Substitutions in a minibinder against an Enterococcaceae mannosaminyltransferase

The target is N-acetylglucosaminyldiphosphoundecaprenol N-acetyl-beta-D-mannosaminyltransferase from Enterococcaceae.

Target sequence: MTTEKIMDFPVDIINYDDVIDDLANYLQTDKKMSAISVNPQIIIEGQNYPEIQEFVKESTHRIPDGIGIVLVSKLTGGQIKERVAGIELMFRFLDYANAYKKSIFLYGAKPQVVTDAAKQIKKDYPNLILSDKIDGYTNLSEEEVVERINRAKPDFLFVALGFPKQEEWLARNIERLDVSVFQDVGGSFDVLSGHVKRAPQFFIDTHLEWLYRSLTDRKRFKRILQLPVFVIKSLFWKVRTKDD

Starting binder: SDEERALGPLREALDEYYEEQFGEEANHPALREFKRLAVPFLARAYGLYRRARRGDPDAIDEMFDLFEETARESDNPLMRALAQRLIDELRAM

The predicted pose of the binder on its target:
Amino acid sequence: MTTEKIMDFPVDIINYDDVIDDLANYLQTDKKMSAISVNPQIIIEGQNYPEIQEFVKESTHRIPDGIGIVLVSKLTGGQIKERVAGIELMFRFLDYANAYKKSIFLYGAKPQVVTDAAKQIKKDYPNLILSDKIDGYTNLSEEEVVERINRAKPDFLFVALGFPKQEEWLARNIERLDVSVFQDVGGSFDVLSGHVKRAPQFFIDTHLEWLYRSLTDRKRFKRILQLPVFVIKSLFWKVRTKDD
Amino acid sequence: SDEERALGPLREALDEYYEEQFGEEANHPALREFKRLAVPFLARAYGLYRRARRGDPDAIDEMFDLFEETARESDNPLMRALAQRLIDELRAM
Repeated sequence: MTTEKIMDFPVDIINYDDVIDDLANYLQTDKKMSAISVNPQIIIEGQNYPEIQEFVKESTHRIPDGIGIVLVSKLTGGQIKERVAGIELMFRFLDYANAYKKSIFLYGAKPQVVTDAAKQIKKDYPNLILSDKIDGYTNLSEEEVVERINRAKPDFLFVALGFPKQEEWLARNIERLDVSVFQDVGGSFDVLSGHVKRAPQFFIDTHLEWLYRSLTDRKRFKRILQLPVFVIKSLFWKVRTKDD
Repeated sequence: SDEERALGPLREALDEYYEEQFGEEANHPALREFKRLAVPFLARAYGLYRRARRGDPDAIDEMFDLFEETARESDNPLMRALAQRLIDELRAM
């Protein structure tokens, strides 16, 4: 599989169909597919997590997740032409599981979120087997979570603990999990559950009010600057490391 | 020029990113003004990157000069914040 490096993170040159076409090879053997989103947040923040860096390098399908990945590839002469959105990939996995009556396991998110995501999945995908679910705030120990997953032996495990927890958890546990396909899905359970709330900020603020909110709300500030910062850091990295 | 070639891709990516992040709010005049200023700023930084890749020993210093001037002198508060964040992030690398 051909890869491209962005700030020393490998990103695979793949699309949705490439990942889906590979599924049979993993589901029919003892091989493990790890479909891991490589997005600007993970690349930037992952610089401080050597265990996550190694886990991404060892993963089988390093998903080009985000417009920034495609932009940086284009600007640096790379070959990534299209992005693969993690939530859309999850839908493709659910379609596959539904068509072939495969089992899934959901791990993460708030209790009501994972419960409602499970209900929506059963409604939309009636032929797949939902083996079990565990919320991300469970009192179960890590060992107990692993044991519960292994008792179910699901075909697919979707992990929604958020960065860095989901990648750290997968790095520690993937080899001892009796699962064929793994995906880090971040906030996808929130979307599936219908719990993604848009605060009613529908109305256009005045220019000054908009600027005030953008400079003082840390999450909003980070979102506004994320793409420009990612672009420039990726370019500067190429200069510093003399990567082709 | 390298700078000119980057303008289209940068504009397209920033438009798509902010639409994705903010939906209808992406049309707010303040965000549009930020994008209008950010695209040529990033394109100029790209041109300097290309010069550095070709071995120009002054290009990185000129890139920091661009960021420092923008952080100090831009009339747009978000452009000042972006430039300062870039200075801080690159010096930490």

All structures and binding effects here are computed rather than measured.

Per the model, glycine in place of the binder's Ala81, with leucine in place of Glu89, probably leaves affinity about unchanged. In helix 4, glycine gives up most of alanine's contact with target Phe221, while leucine still lies against target Lys233 but cannot form the salt bridge. That ion pair looks dispensable, and the starting design remains the incumbent.

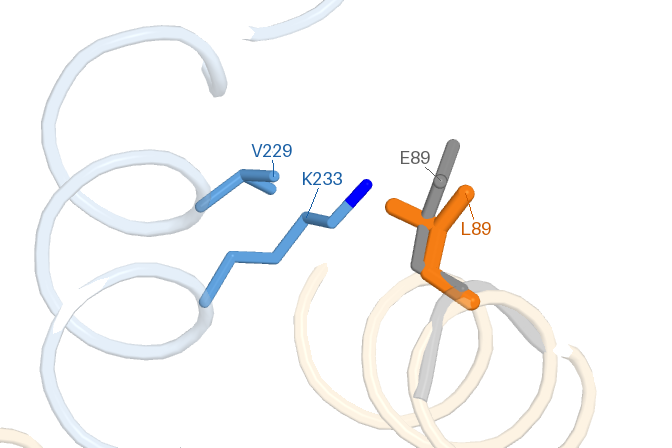
Leucine in place of Glu89 near target Val229 and Lys233, with the old side chain gray, the new orange and the target blue. Here and below, any dashes link polar atoms that lie close in one sampled model; only those that persist from model to model count as bonds in the text.

The predicted affinity conferred by isoleucine in place of Phe22 and valine in place of Ala30 roughly equals the incumbent's. The helix 1 ring covers target Arg220, Arg223 and Ile224, whereas isoleucine only grazes Ile224. Valine, in helix 2, keeps target His207 and Trp210, and its neighbors gain contact with His207, perhaps compensating.

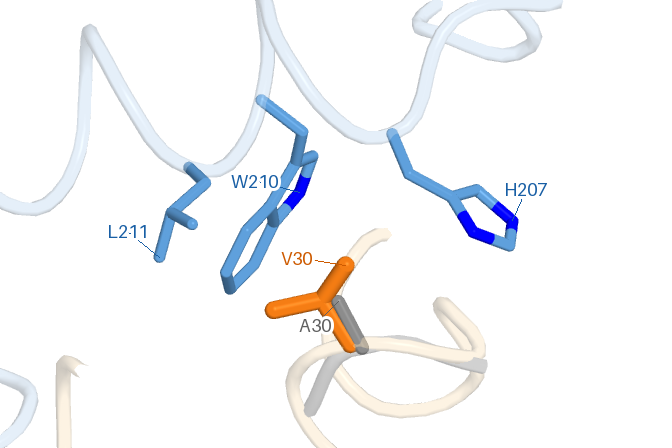
Valine in place of Ala30, with target His207, Trp210 and Leu211.

The mutant bearing tyrosine in place of Glu20 and glutamate in place of Ala52 is expected to stick about as well as the incumbent. Helix 1 loses a salt bridge to target Arg83, though binder Glu16 still supplies one. In helix 2, glutamate rests against target Val239 as alanine does.

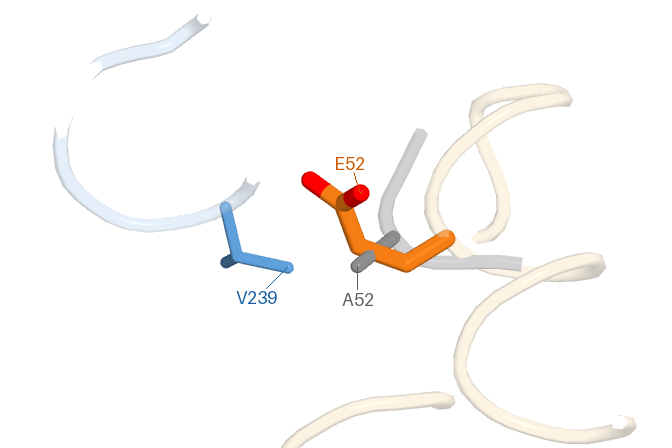
Glutamate in place of Ala52, beside target Val239.

With leucine in place of Tyr18 and tyrosine in place of Phe67, the modelled mutant seems to bind far less strongly than the incumbent. The pose changes. Binder position 18 loses target Ile224 and the hydrogen bond to its backbone, while position 67, in helix 3, leaves target Ile232 and hydrogen-bonds to His207. A hydroxyl may be unwelcome beside nonpolar Ile232, but neither substitution is tested alone.

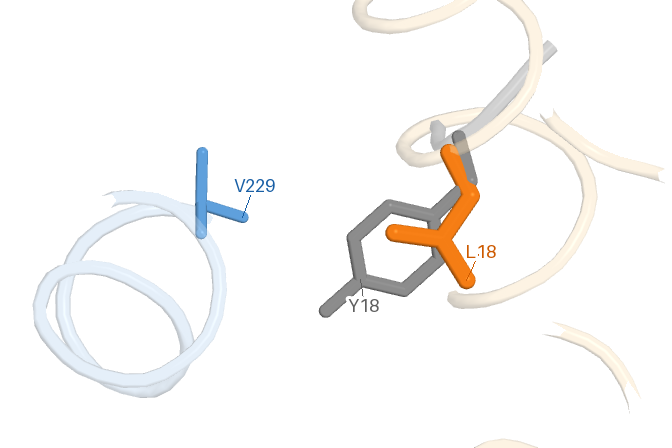
Leucine in place of Tyr18 near target Val229, with the old binder laid onto the new pose.

In this binder, isoleucine in place of Leu31 and valine in place of Tyr46 make little difference to predicted binding. Both sit in helix 2. Isoleucine keeps target Trp210, and valine stays against target Leu75 while losing Leu235 and the hydrogen bond to the Leu75 backbone. A smaller nonpolar residue apparently suffices.

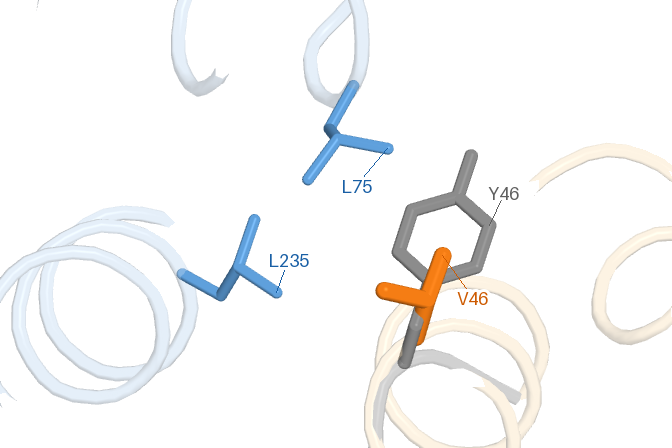
Valine in place of Tyr46, with target Leu75 and Leu235.

Once glutamine stands in place of Arg53 and isoleucine in place of Leu90, the binder is predicted to grip about as tightly as the incumbent. Glutamine drops arginine's hydrogen bonds to the target backbone at Lys238 and Asp243. Isoleucine, in helix 4, loses target Ile232 and Lys233 but retains Phe236, which may be enough.

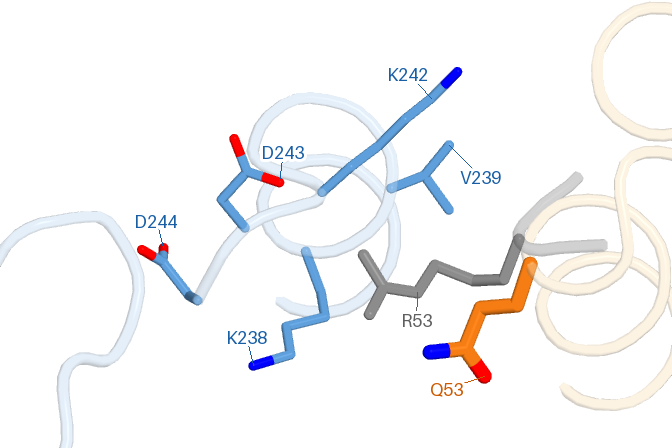
Glutamine in place of Arg53, with target Lys238, Val239 and Asp243.

By the model's account, lysine in place of Tyr18 and leucine in place of Phe34 probably do not alter affinity. Both original rings meet target Ile224, but lysine finds no lasting partner and leucine only brushes it. Since Tyr18 can be spared here, suspicion for the earlier drop shifts toward the binder's Tyr67.

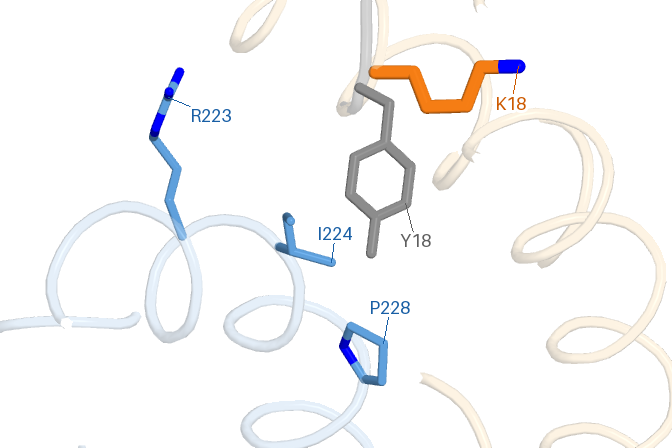
Lysine in place of Tyr18, with target Arg223, Ile224 and Pro228.

The computed affinity with phenylalanine in place of Tyr17 and glutamine in place of Met93 about matches the incumbent's. Without its hydroxyl, the ring loses a hydrogen bond to the target's Arg223 backbone but lies against Gln226 and Leu227. Glutamine surrenders the terminal methionine's contacts with target Lys233, Phe236 and Trp237, suggesting that the binder's tip contributes little.

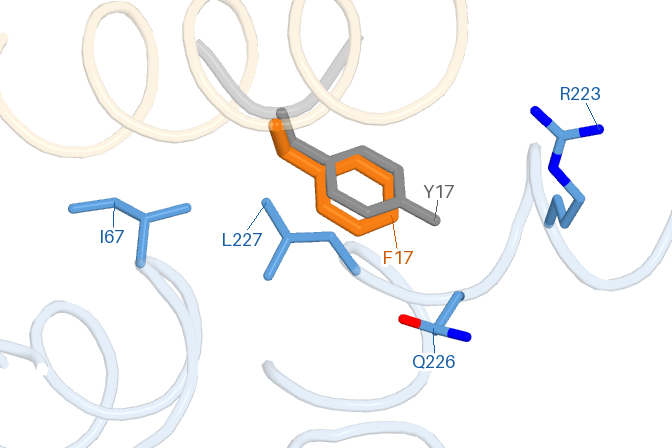
Phenylalanine in place of Tyr17, with target Arg223, Gln226 and Leu227.

The binder bearing aspartate in place of His28 and arginine in place of Ala81 is predicted to stick better than the incumbent. In the loop, aspartate loses a hydrogen bond to the target's Asp205 backbone, keeps Trp210 and adds His207. Arginine retains target Phe221 and reaches Leu215, hydrogen-bonding to its backbone. That longer reach may help, although the credit cannot be divided. Both substitutions are carried forward.

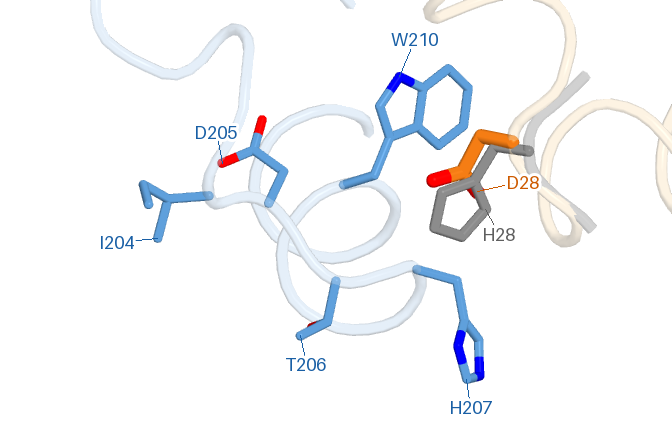
Aspartate in place of His28, with target Asp205, His207 and Trp210.

It seems from the model that the mutant with methionine in place of Glu25 and histidine in place of Leu31 binds far more strongly than the incumbent. The loop glutamate pairs with target Arg220 but also sits near target Asp205, so neutral methionine removes a repulsion along with the salt bridge. Position 31 moves from target Trp210 to Ile224, and binder Asp28 and Ala30 also leave Trp210. Meanwhile binder Phe34 gains target Leu225 and Pro228, and binder Leu78 gains target Ile224. Either charge relief or closer seating on this nonpolar helix could explain the gain. This mutant becomes the incumbent.

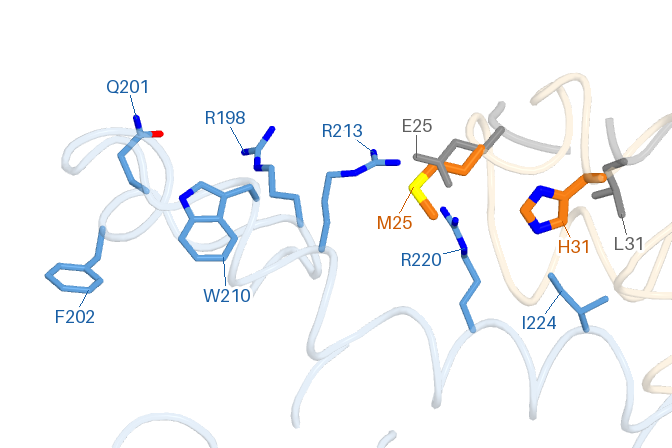
Methionine in place of Glu25 and histidine in place of Leu31, with target Trp210, Arg220 and Ile224.

In this binder, lysine in place of Leu14 and leucine in place of Glu16 leave computed binding much the same. Lysine keeps only a faint contact with target Leu227, and leucine holds target Ile67 without the Arg83 salt bridge. As with binder Glu20, one of the two acids seems expendable.

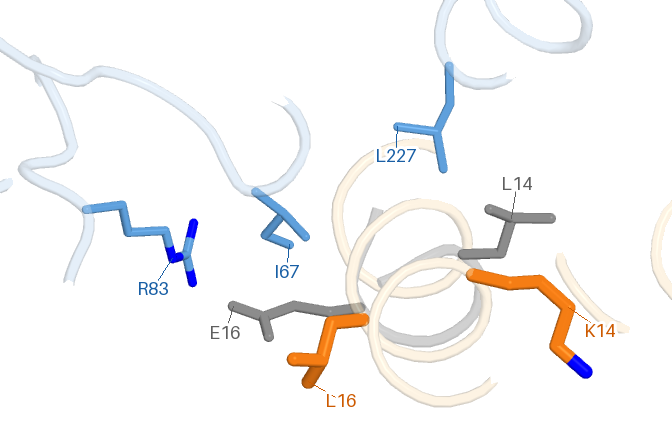
Leucine in place of Glu16 and lysine in place of Leu14, with target Ile67, Arg83 and Leu227.

Once glycine is put in place of both Ala6 and Glu16, the expected grip stays about as tight as the incumbent's. A glancing contact with target Leu75 and the bridge to target Arg83 disappear, and little contact with target Ile67 remains. This stretch of the binder appears to bear little load.

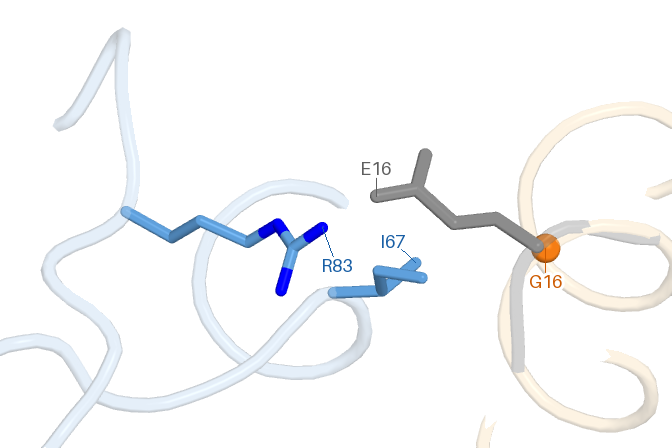
Glycine in place of Glu16, with target Ile67 and Arg83.

Per the model, isoleucine in place of Phe34 and tryptophan in place of Leu78 probably have little effect on affinity. Isoleucine keeps target Ile224 but loses Leu225 and Pro228, which argues against those contacts alone explaining the earlier large gain. Tryptophan meets target Phe221 and Ile224 just as leucine does, its bulk finding no new partner.

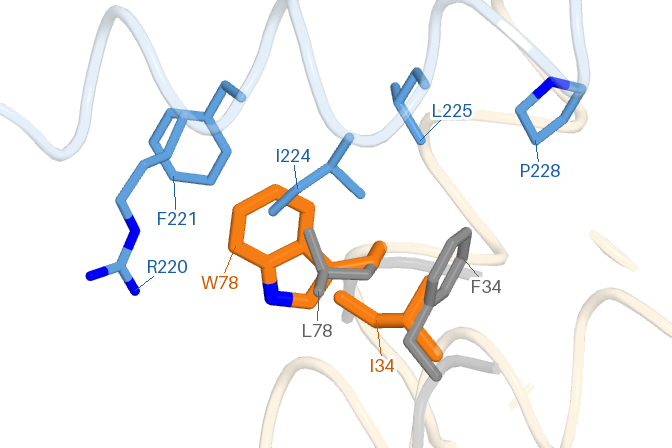
Tryptophan in place of Leu78 and isoleucine in place of Phe34, with target Phe221, Ile224, Leu225 and Pro228.

The predicted affinity conferred by leucine in place of Tyr17 and glutamate in place of Gln21 is about level with the incumbent's. Leucine preserves contact with target Leu227 but forfeits hydrogen bonds to Gln226 and the Arg223 backbone. Glutamate turns a marginal contact with target Arg223 into a salt bridge, possibly offsetting the loss.

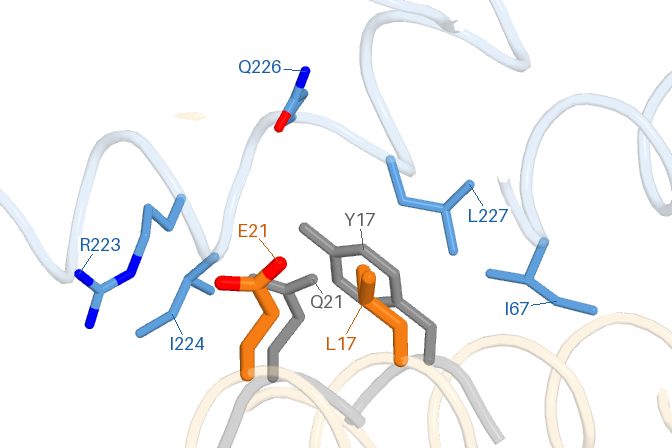
Leucine in place of Tyr17 and glutamate in place of Gln21, with target Arg223, Gln226 and Leu227.

The mutant bearing tryptophan in place of Tyr17, again with glutamate in place of Gln21, sticks about as well as the incumbent in the model. The indole spreads across target Ile67, Arg223, Gln226 and Leu227, while glutamate hydrogen-bonds to Arg223 through its own backbone. Tryptophan thus offers no evident advantage over leucine.

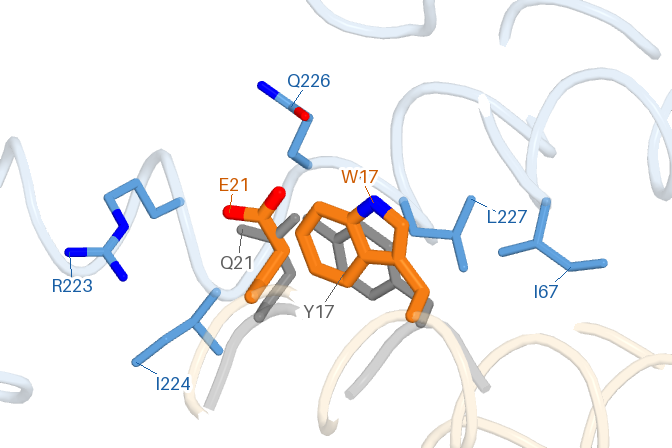
Tryptophan in place of Tyr17 and glutamate in place of Gln21, with target Ile67, Arg223, Gln226 and Leu227.

With aspartate in place of Tyr17 and valine in place of Tyr18, the modelled mutant appears to bind about as strongly as the incumbent. The tyrosines' hydrogen bonds vanish, yet the shorter side chains still reach target Leu227 and Ile224, respectively. A new salt bridge from binder Asp28 to target Arg220 may compensate.

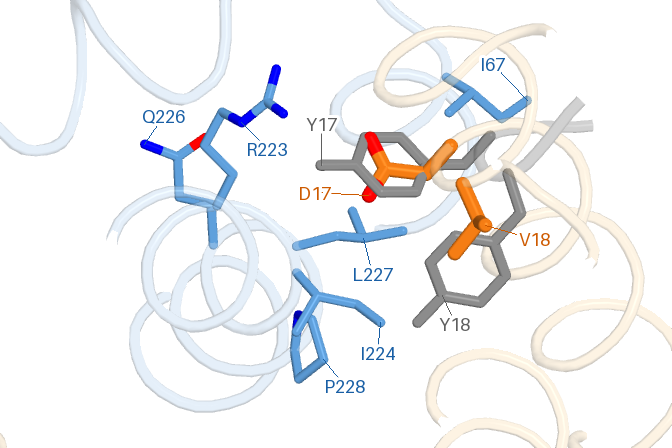
Aspartate in place of Tyr17 and valine in place of Tyr18, with target Arg223, Ile224 and Leu227.

In this binder, arginine in place of Tyr46 and glutamate in place of Leu82 greatly reduce predicted binding. The mutant cannot be placed reliably on the target, so only the old contacts guide us. Tyr46 lies against target Leu75 and Leu235, and Leu82 against target Leu225 and Pro228. Burying a charge at either nonpolar site is plausibly costly, but the two effects cannot be separated.

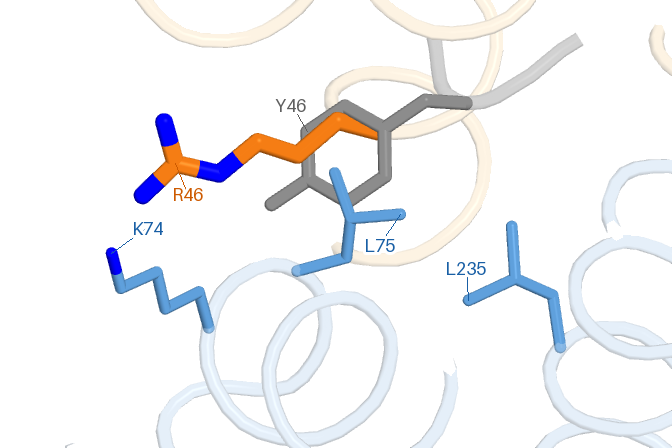
Arginine in place of Tyr46, with target Lys74, Leu75 and Leu235.

The best design overall carries Met25, Asp28, His31 and Arg81, and is predicted to bind far better than the start, with a confidently modelled interface.

Final binder: SDEERALGPLREALDEYYEEQFGEMANDPAHREFKRLAVPFLARAYGLYRRARRGDPDAIDEMFDLFEETARESDNPLMRRLAQRLIDELRAM

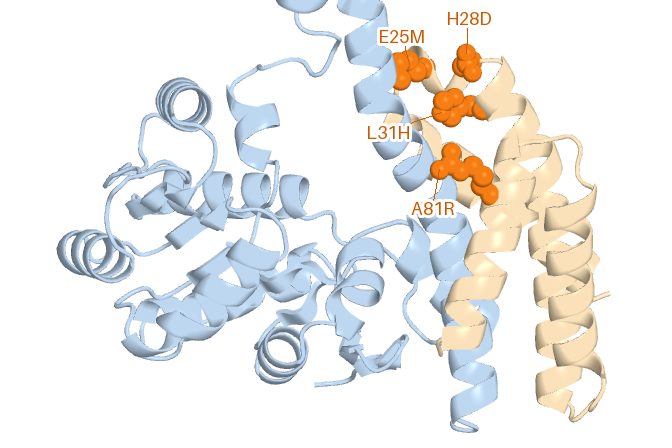
The final complex, with the target pale blue, the binder pale orange and side chains that differ from the start as orange spheres.

The predictions favor a nonpolar face along the target's helical stretch from Phe221 to Val239. Binder Leu42, Phe67, Leu78, Leu82 and Leu86 cover it as far as target Ile232, and binder Tyr49, Ile60, Phe64 and Leu90 cover the rest, although several of these are never varied. Two pairs improve on that base: aspartate at 28 with a long arginine at 81, beside target Phe221, and above all neutral methionine at 25 with histidine at 31, against target Ile224.

The model tolerates smaller nonpolar residues at binder positions 22, 34 and 46, varied side chains at 17, and the loss of individual salt bridges, while extra bulk at 17 or 78 brings no evident gain. It disfavors the pairing of Leu18 with Tyr67 and that of Arg46 with Glu82, so the cautious course is to keep phenylalanine at 67 and keep charge away from 46 and 82.